# An antibody Fv against 5-formyltetrahydrofolate cyclo-ligase

The target is 5-formyltetrahydrofolate cyclo-ligase from Actinomycetes, an enzyme of folate metabolism.

Target sequence: MPVTKSHLRAEILSARRSLTQQIHDREAALLARHLDALASPGAVVCAYIPVGTEPGSVAMVDDLARRGCTVLLPVAREDENGTPRPLQWGRHVPGALVAAPFGLREPPPPWLPAEQVRDAATVLVPALAVDRDGARLGRGAGYYDRTLSLAAARTMLVAVVRDDELVDHLPSEPHDVRMTHALTPQQGLLALGRGGPAECRGPGGGSST

Starting Fv: VH: QVQLQESGPGLVKPSETLSLTCTVSGFPVSSSFWHWVRQAPGKGLEWLGVIGLDEITYYNTPFTSRLTISVDTSKNQFSLKLSSVTAADTAVYYCARMNDYVLGHWGQGTLVTVSS VL: EIVLTQSPDFQSVTPKEKVTITCRASQSLKHPLHWYQQKPDQSPKLLIKHNSELLSGIPSRFSGSGSGTDFTLTINSLEAEDAATYYCQQNSEKPATFGQGTKLEIK

Predicted structure:
Amino acid sequence: MPVTKSHLRAEILSARRSLTQQIHDREAALLARHLDALASPGAVVCAYIPVGTEPGSVAMVDDLARRGCTVLLPVAREDENGTPRPLQWGRHVPGALVAAPFGLREPPPPWLPAEQVRDAATVLVPALAVDRDGARLGRGAGYYDRTLSLAAARTMLVAVVRDDELVDHLPSEPHDVRMTHALTPQQGLLALGRGGPAECRGPGGGSST
Amino acid sequence: QVQLQESGPGLVKPSETLSLTCTVSGFPVSSSFWHWVRQAPGKGLEWLGVIGLDEITYYNTPFTSRLTISVDTSKNQFSLKLSSVTAADTAVYYCARMNDYVLGHWGQGTLVTVSS
Amino acid sequence: EIVLTQSPDFQSVTPKEKVTITCRASQSLKHPLHWYQQKPDQSPKLLIKHNSELLSGIPSRFSGSGSGTDFTLTINSLEAEDAATYYCQQNSEKPATFGQGTKLEIK
Repeated sequence: MPVTKSHLRAEILSARRSLTQQIHDREAALLARHLDALASPGAVVCAYIPVGTEPGSVAMVDDLARRGCTVLLPVAREDENGTPRPLQWGRHVPGALVAAPFGLREPPPPWLPAEQVRDAATVLVPALAVDRDGARLGRGAGYYDRTLSLAAARTMLVAVVRDDELVDHLPSEPHDVRMTHALTPQQGLLALGRGGPAECRGPGGGSST
Repeated sequence: QVQLQESGPGLVKPSETLSLTCTVSGFPVSSSFWHWVRQAPGKGLEWLGVIGLDEITYYNTPFTSRLTISVDTSKNQFSLKLSSVTAADTAVYYCARMNDYVLGHWGQGTLVTVSS
Repeated sequence: EIVLTQSPDFQSVTPKEKVTITCRASQSLKHPLHWYQQKPDQSPKLLIKHNSELLSGIPSRFSGSGSGTDFTLTINSLEAEDAATYYCQQNSEKPATFGQGTKLEIK
């Protein structure tokens, strides 16, 4: 049977909805234990506030800030035609999130342009799944797809997923931005694609523009 | 390019359940907030409810016991069920997409008549 | 629940007139107010978002203003095509609510 992105999204979201709050919170705590691999004092980390069943917690984002990172959070806006714009960024200060309609929360203004992602050492990327080659399955709105092409080549692009959501293969397009790492509750930070055994080497590996 | 289309029966008997589907094209249903709004003949707009990320719902107070909004991610659809209908539920029903906290994309609307 | 009260409910208007529609919220809004236009037998159309931002393609004769509890939609030189019903809308608190509507007809 051919597996579409829509079917995969539905399956993953259904599995996430079946989790008890206790399991979700346990996995969020396990994810938080892996922050040492992400947090260098003075580093810029683009993170996000998990919504609904997304893995992680606000406490994880707060802990990055307490460890001395400059934490930037996404601000999603559309252009006048309803097309998603590249994400803007707001600095995270624990306790300073602003309530928005329907349970959403945003960092307070002023907001930085999308290009600020070039300063990031790490971008934590929300994902429903990621494969071992770095293909990411998101919700499909395209905000991160439009933003991550602006990131510096050295930046770690980290898909935050549940353990079962790190899979062998996902459908992808040639122009999709590849994740460099996955972060999962049990395994922590894992290199994707580039750390695998028996990889073909090409010119300019690892540092190409 | 986002398009929304309501579908469902145009006639429903009293005490039965009104059931409508909104088919979405040009945007994934899992990535936005989707509203139902209705308008009784000759009357104003009445907000019914919204379903958002991870299927979290908010319903207008008079409808909390009768209304269910749900999504089907595999078909890129969201749906409305309104139980125990009466003639007062006769209206044009609209589905709409929220972006930037406003209802920027609307379906064409479908009239549902509640009559024996 | 935030009640939005529009004034007037109905107005018969002459082309080229300036028209003012008010929307009063029952309590101060924490988030901006929005305006929709609905022509007969059509779906509502977003006209002004966030108190005063005109959508692309909306004529400049339309403007919005206000904050807190008092909001205004202005049509500076009415045209025949502006005959419609206008609704204000808030989503500062659940449930989201619409005003009762203001119907404009051409004399």

The site consists mainly of target loops around Thr53, Glu78, Phe102 and Arg139, together with adjoining strands and a helix near the N-terminus. All structures and binding effects described here are computed, with no measurement behind them.

Binder residues are marked VH or VL, and unmarked residues belong to the target. Numbering runs sequentially along each chain. Every mutant is built on the best design so far and compared with it.

## The charged contacts at Glu78, Arg17 and Glu80

VH Asn99Asp alters a CDR-H3 residue that lies against Glu78 and hydrogen-bonds to it. The substitution is predicted to diminish binding. No reliable pose emerges, but replacing an amide with a carboxylate probably both removes a hydrogen-bond donor and repels the glutamate.

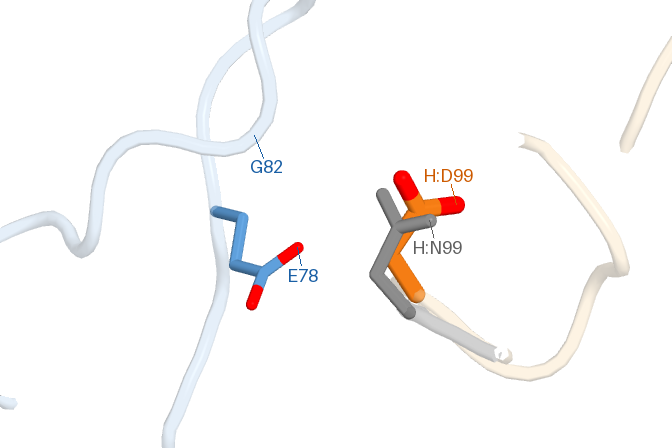
VH Asn99Asp is shown with target Glu78 and Gly82, with the old side chain gray, the new one orange and the target's residues blue. Here and below, any dashes link polar atoms that lie close in one sampled model; only those that persist from model to model count as bonds in the text.

In VH Glu55Asp/VL Ser56Asp, the original CDR-H2 glutamate forms a salt bridge with Arg17, and the CDR-L2 serine rests against Glu80. Predicted binding stays about the same, and the mutant is not kept. VH Asp55 preserves the salt bridge, while VL Asp56 puts a negative charge near Glu80. The site seems to tolerate the pair, although their separate effects are unknown.

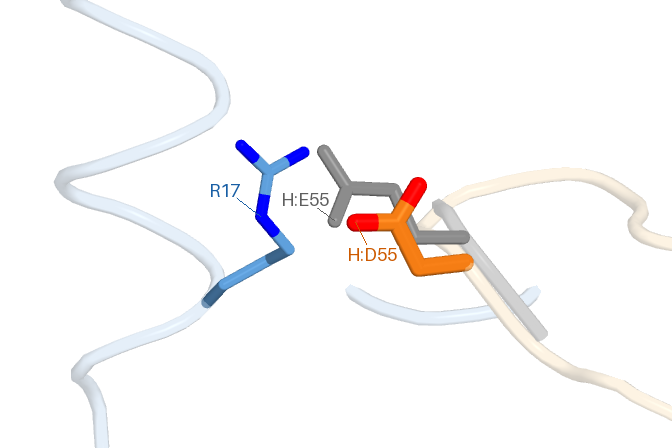
VH Glu55Asp is shown with target Arg17.

## CDR-H1 and the aromatic contacts around Phe102

VH Ser31Trp replaces a CDR-H1 serine that nestles against Arg139 and Ala141 and hydrogen-bonds to the Arg139 backbone. It is predicted to diminish binding sharply. The complex cannot be modelled with confidence, but an indole is plausibly too large for a position so near the target's main chain.

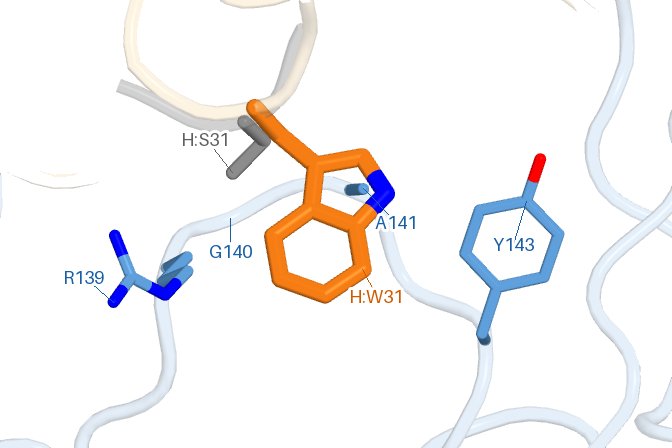
VH Ser31Trp appears beside target Arg139, Gly140, Ala141 and Tyr143.

VH Ser31Trp/Ile56His pairs that substitution with one in CDR-H2, where the isoleucine only grazes Gly52. Predicted binding is again greatly diminished, and the pose is uncertain. Tryptophan alone could account for the loss, so little can be said about the histidine.

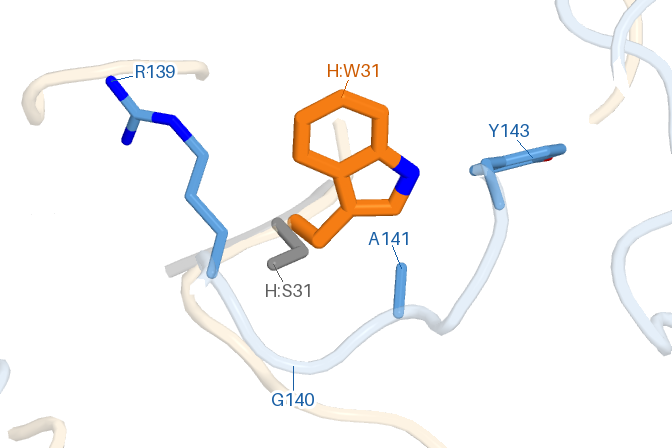
VH Ser31Trp from the double mutant is drawn with target Arg139, Gly140, Ala141 and Tyr143.

Two tyrosines change in VH Tyr58Asp/Tyr101Trp. The first, in CDR-H2, contacts Phe102; the second, in CDR-H3, lies across Ala100, Pro101 and Leu104 and hydrogen-bonds to Glu106. Together the substitutions are predicted to diminish binding severely. There is no dependable structure to inspect, and the cause could be the lost ring beside Phe102, the lost hydroxyl beside Glu106 or the bulkier indole.

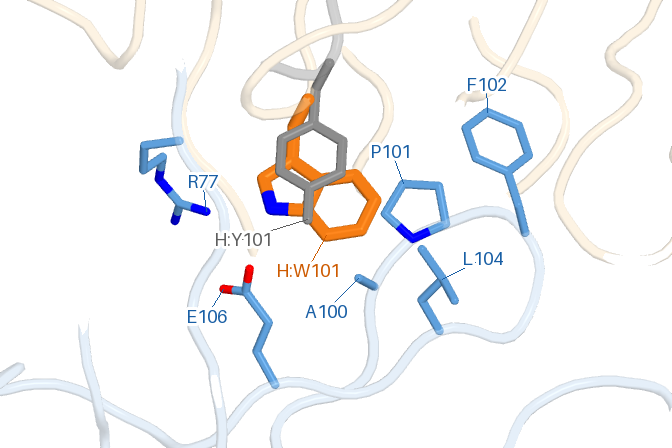
VH Tyr101Trp is shown among target Arg77, Ala100, Pro101, Phe102, Leu104 and Glu106.

VH Phe27Tyr/Ser31Lys changes two CDR-H1 residues that touch Ala141, the serine also bonding to Arg139. This mutant is predicted to diminish binding by a wide margin and yields no trustworthy pose. A long, positive lysine probably sits poorly beside Arg139, though the tyrosine's hydroxyl may contribute.

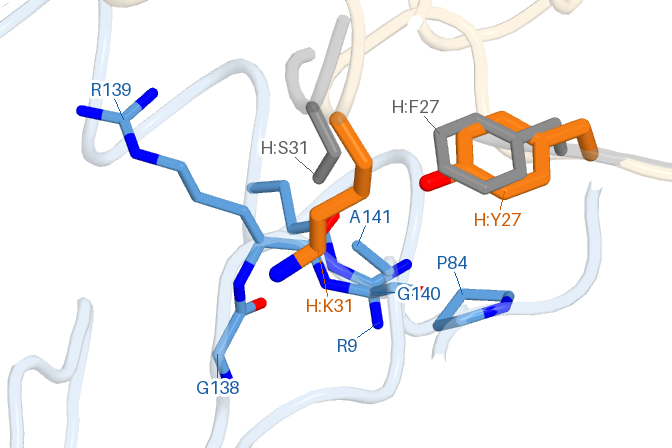
VH Phe27Tyr/Ser31Lys is laid onto the earlier design's pose, with target Arg9, Pro84, Gly138, Arg139, Gly140 and Ala141.

VH Ser31Asn exchanges the serine hydroxyl that bonds to the Arg139 backbone for an amide. Predicted binding is diminished, though less than with tryptophan. The new contacts are uncertain, but the result suggests that even a modest increase in size is unwelcome. The starting Fv remains the best design so far.

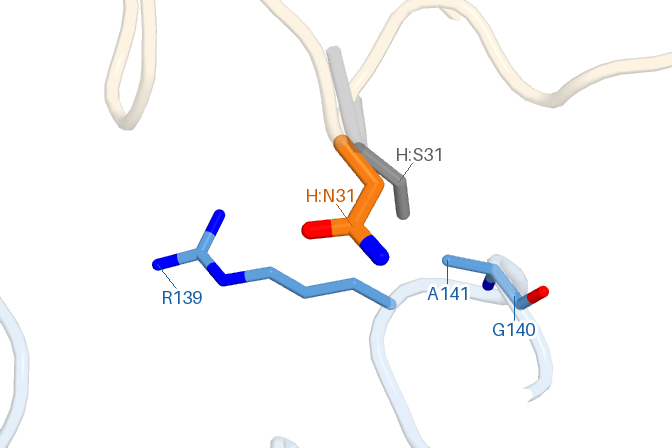
VH Ser31Asn is drawn with target Arg139, Gly140 and Ala141.

## CDR-H3 and the neighbouring VL loops

VH Asp100Asn neutralizes a CDR-H3 aspartate that forms a salt bridge with Arg77. The substitution is predicted to boost binding strongly and is carried forward. The asparagine lies against Arg77 and Glu78 and hydrogen-bonds to the Glu78 backbone; elsewhere, the backbone of framework VH Thr73 gains a hydrogen bond to Ser6. Because this target loop carries Glu78 and Glu80, a neutral donor probably suits it better than an acid, even at the cost of a salt bridge.

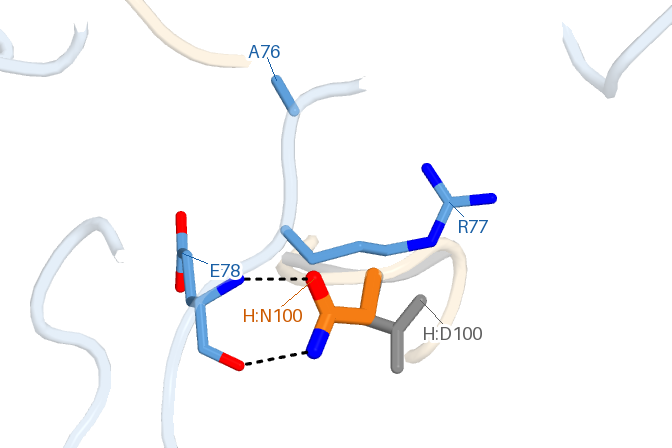
VH Asp100Asn appears with target Ala76, Arg77 and Glu78.

VL Ser92Gly removes a CDR-L3 side chain that has no lasting contact with the target. A boost in binding is predicted, making this the best design so far. The glycine only brushes Pro101, and VL Asn91 loses its contact with that proline. These contacts do not explain the gain, though glycine may allow a more comfortable loop conformation.

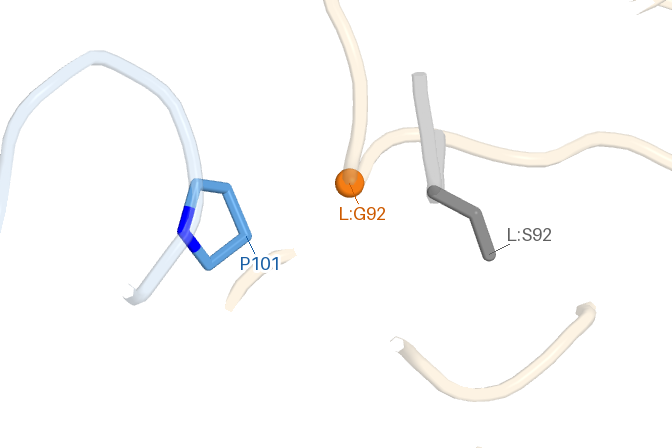
VL Ser92Gly is shown with target Pro101.

Next door, VL Glu93Asp shortens another residue that does not consistently reach the target. Predicted binding is essentially unchanged, so the glutamate stays. The aspartate also finds no stable partner, which probably explains the indifference.

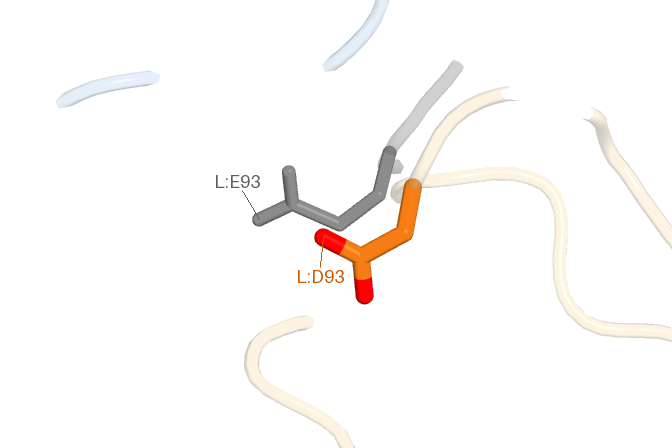
VL Glu93Asp is shown with no target residue near enough to draw.

VH Asn100Asp/VL Leu55Ala replaces the asparagine bonded to the Glu78 backbone and trims a CDR-L2 leucine that leans on Glu80. The pair is predicted to diminish binding greatly. The aspartate now scarcely reaches Arg77, and the alanine makes no persistent contact. VL His31 leaves Ala100 and VL Ser56 loses a backbone hydrogen bond to Glu80, although VH Asp54 gains one to the backbone of target Glu54. The loss fits the earlier preference for asparagine, but trimming the leucine may add to it.

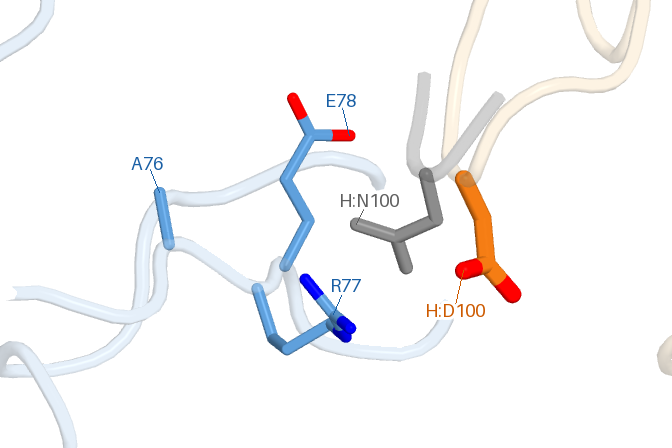
VH Asn100Asp is drawn beside target Ala76, Arg77 and Glu78.

## The Phe102 pocket and the Arg139 loop

VH Tyr58Leu/Met98Arg alters two residues, from CDR-H2 and CDR-H3, that help enclose Phe102. Binding is predicted to diminish steeply. The leucine hardly meets the ring, while the arginine keeps contact; VH Phe33 and VH Val50 lose their hold on Phe102 as VL Ala96 gains one. A smaller wall and a charge in a largely nonpolar pocket are both plausible causes.

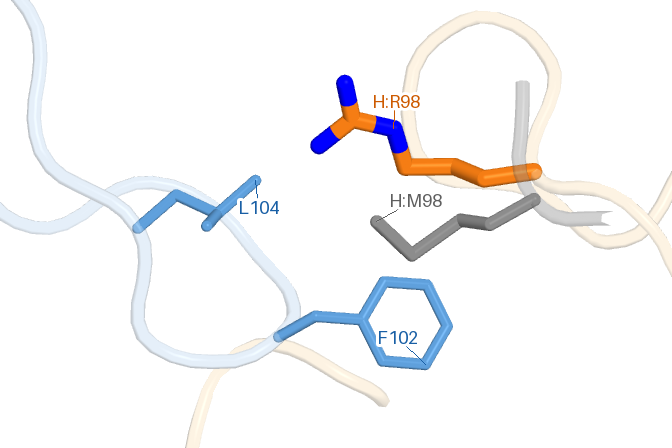
VH Met98Arg is shown with target Phe102 and Leu104.

VH Ser30Val/Ser31Ala removes two CDR-H1 hydroxyls. In the best design so far, both serines hydrogen-bond to the Arg139 backbone, and VH Ser31 also bonds to that of Ala141. This mutant is predicted to boost binding, and both substitutions are kept. The valine contacts Leu13 and Arg139 and retains a hydrogen bond from its own backbone to Arg139, while the alanine still fits against Arg139 and Ala141. Added nonpolar packing probably outweighs the lost bonds, although neither substitution can be credited alone.

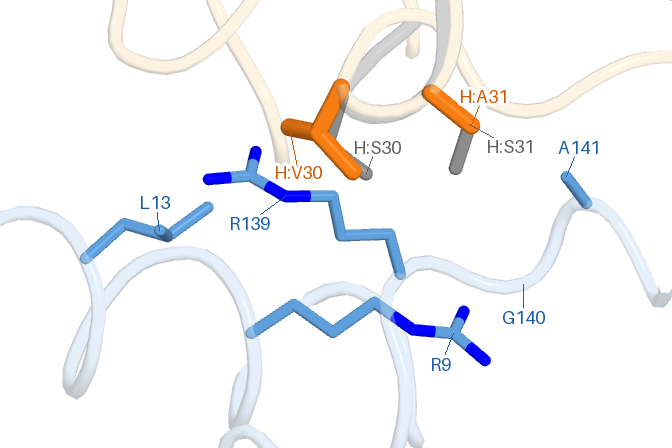
VH Ser30Val/Ser31Ala appears with target Arg9, Leu13, Arg139, Gly140 and Ala141.

## The tip of CDR-H3

VH Asn100Tyr puts a ring in place of the amide that touches Arg77 and bonds to the Glu78 backbone. It is predicted to diminish binding drastically. The tyrosine contacts and hydrogen-bonds to Arg77 but gives up Glu78, and VH Tyr101 no longer lies against Leu104 and Glu106. New contacts from VH Pro28 to Arg139 and from VL Ser56 to Glu80 do not compensate. The ring's bulk probably unsettles its neighbour, so neutrality alone seems insufficient here.

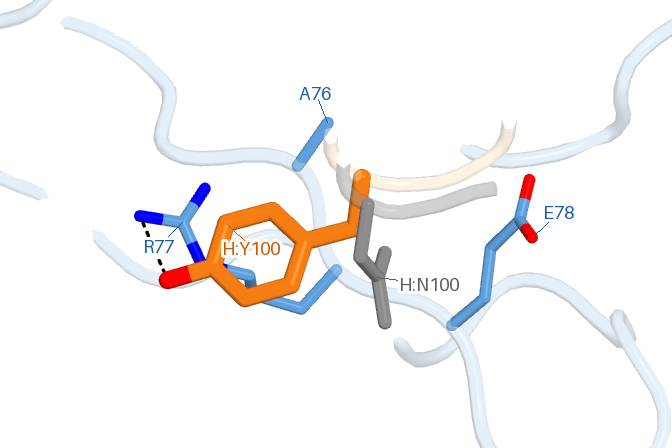
VH Asn100Tyr is shown with target Ala76, Arg77 and Glu78.

VH Phe33Val/Tyr101Lys replaces a CDR-H1 ring that touches Phe102 and Leu104, along with the tyrosine spanning Ala100, Pro101, Leu104 and Glu106. Predicted binding is heavily diminished. The valine merely skims Leu104, and the lysine Pro101. VH Phe27 loses Pro84, VH Tyr58 loses Phe102 and VH Asn100 loses its bond to Glu78, while VH Leu53 and VH Asn99 gain packing with Leu104 and Glu78, respectively. One or both rings probably help seat the whole interface.

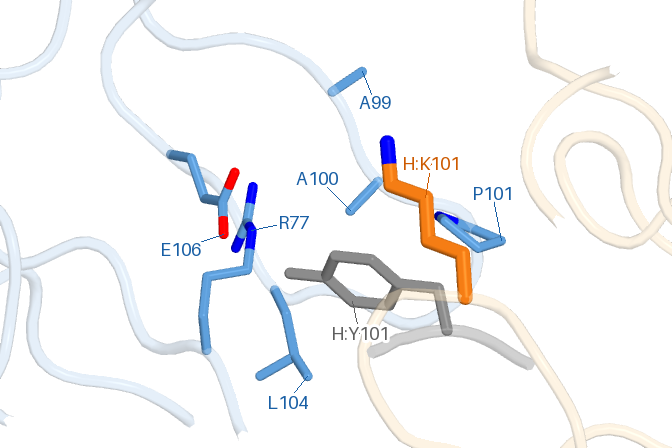
VH Tyr101Lys is drawn with target Arg77, Ala99, Ala100, Pro101, Leu104 and Glu106.

## The interface as a whole

The highest-ranked design carries VH Ser30Val/Ser31Ala/Asp100Asn and VL Ser92Gly, which together are predicted to boost binding greatly over the start.

Final Fv: VH: QVQLQESGPGLVKPSETLSLTCTVSGFPVVASFWHWVRQAPGKGLEWLGVIGLDEITYYNTPFTSRLTISVDTSKNQFSLKLSSVTAADTAVYYCARMNNYVLGHWGQGTLVTVSS VL: EIVLTQSPDFQSVTPKEKVTITCRASQSLKHPLHWYQQKPDQSPKLLIKHNSELLSGIPSRFSGSGSGTDFTLTINSLEAEDAATYYCQQNGEKPATFGQGTKLEIK

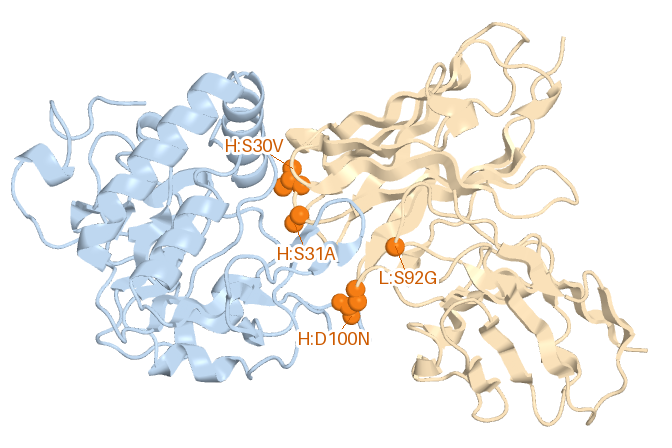
The final complex is shown with the target pale blue, the binder pale orange and the side chains that differ from the start as orange spheres.

The predictions favor a largely aromatic and nonpolar pocket for Phe102, lined by VH Phe33, VH His35, VH Trp47, VH Val50, VH Tyr58 and VH Met98, with VH Tyr101 covering the adjoining strands. Mutants that alter this group fare much worse, although each carries two substitutions.

At the Glu78 loop, they favor asparagines at VH 99 and VH 100, alongside the salt bridge from VH Arg97. Against the Arg139 loop, the preferred pair is valine at VH 30 and a small alanine at VH 31. Glycine is favored at VL 92, while either acid appears acceptable at VH 55 and VL 93. The choices to avoid are side chains larger than serine at VH 31, negative charge at VH 99 or VH 100, and a bulky ring at VH 100.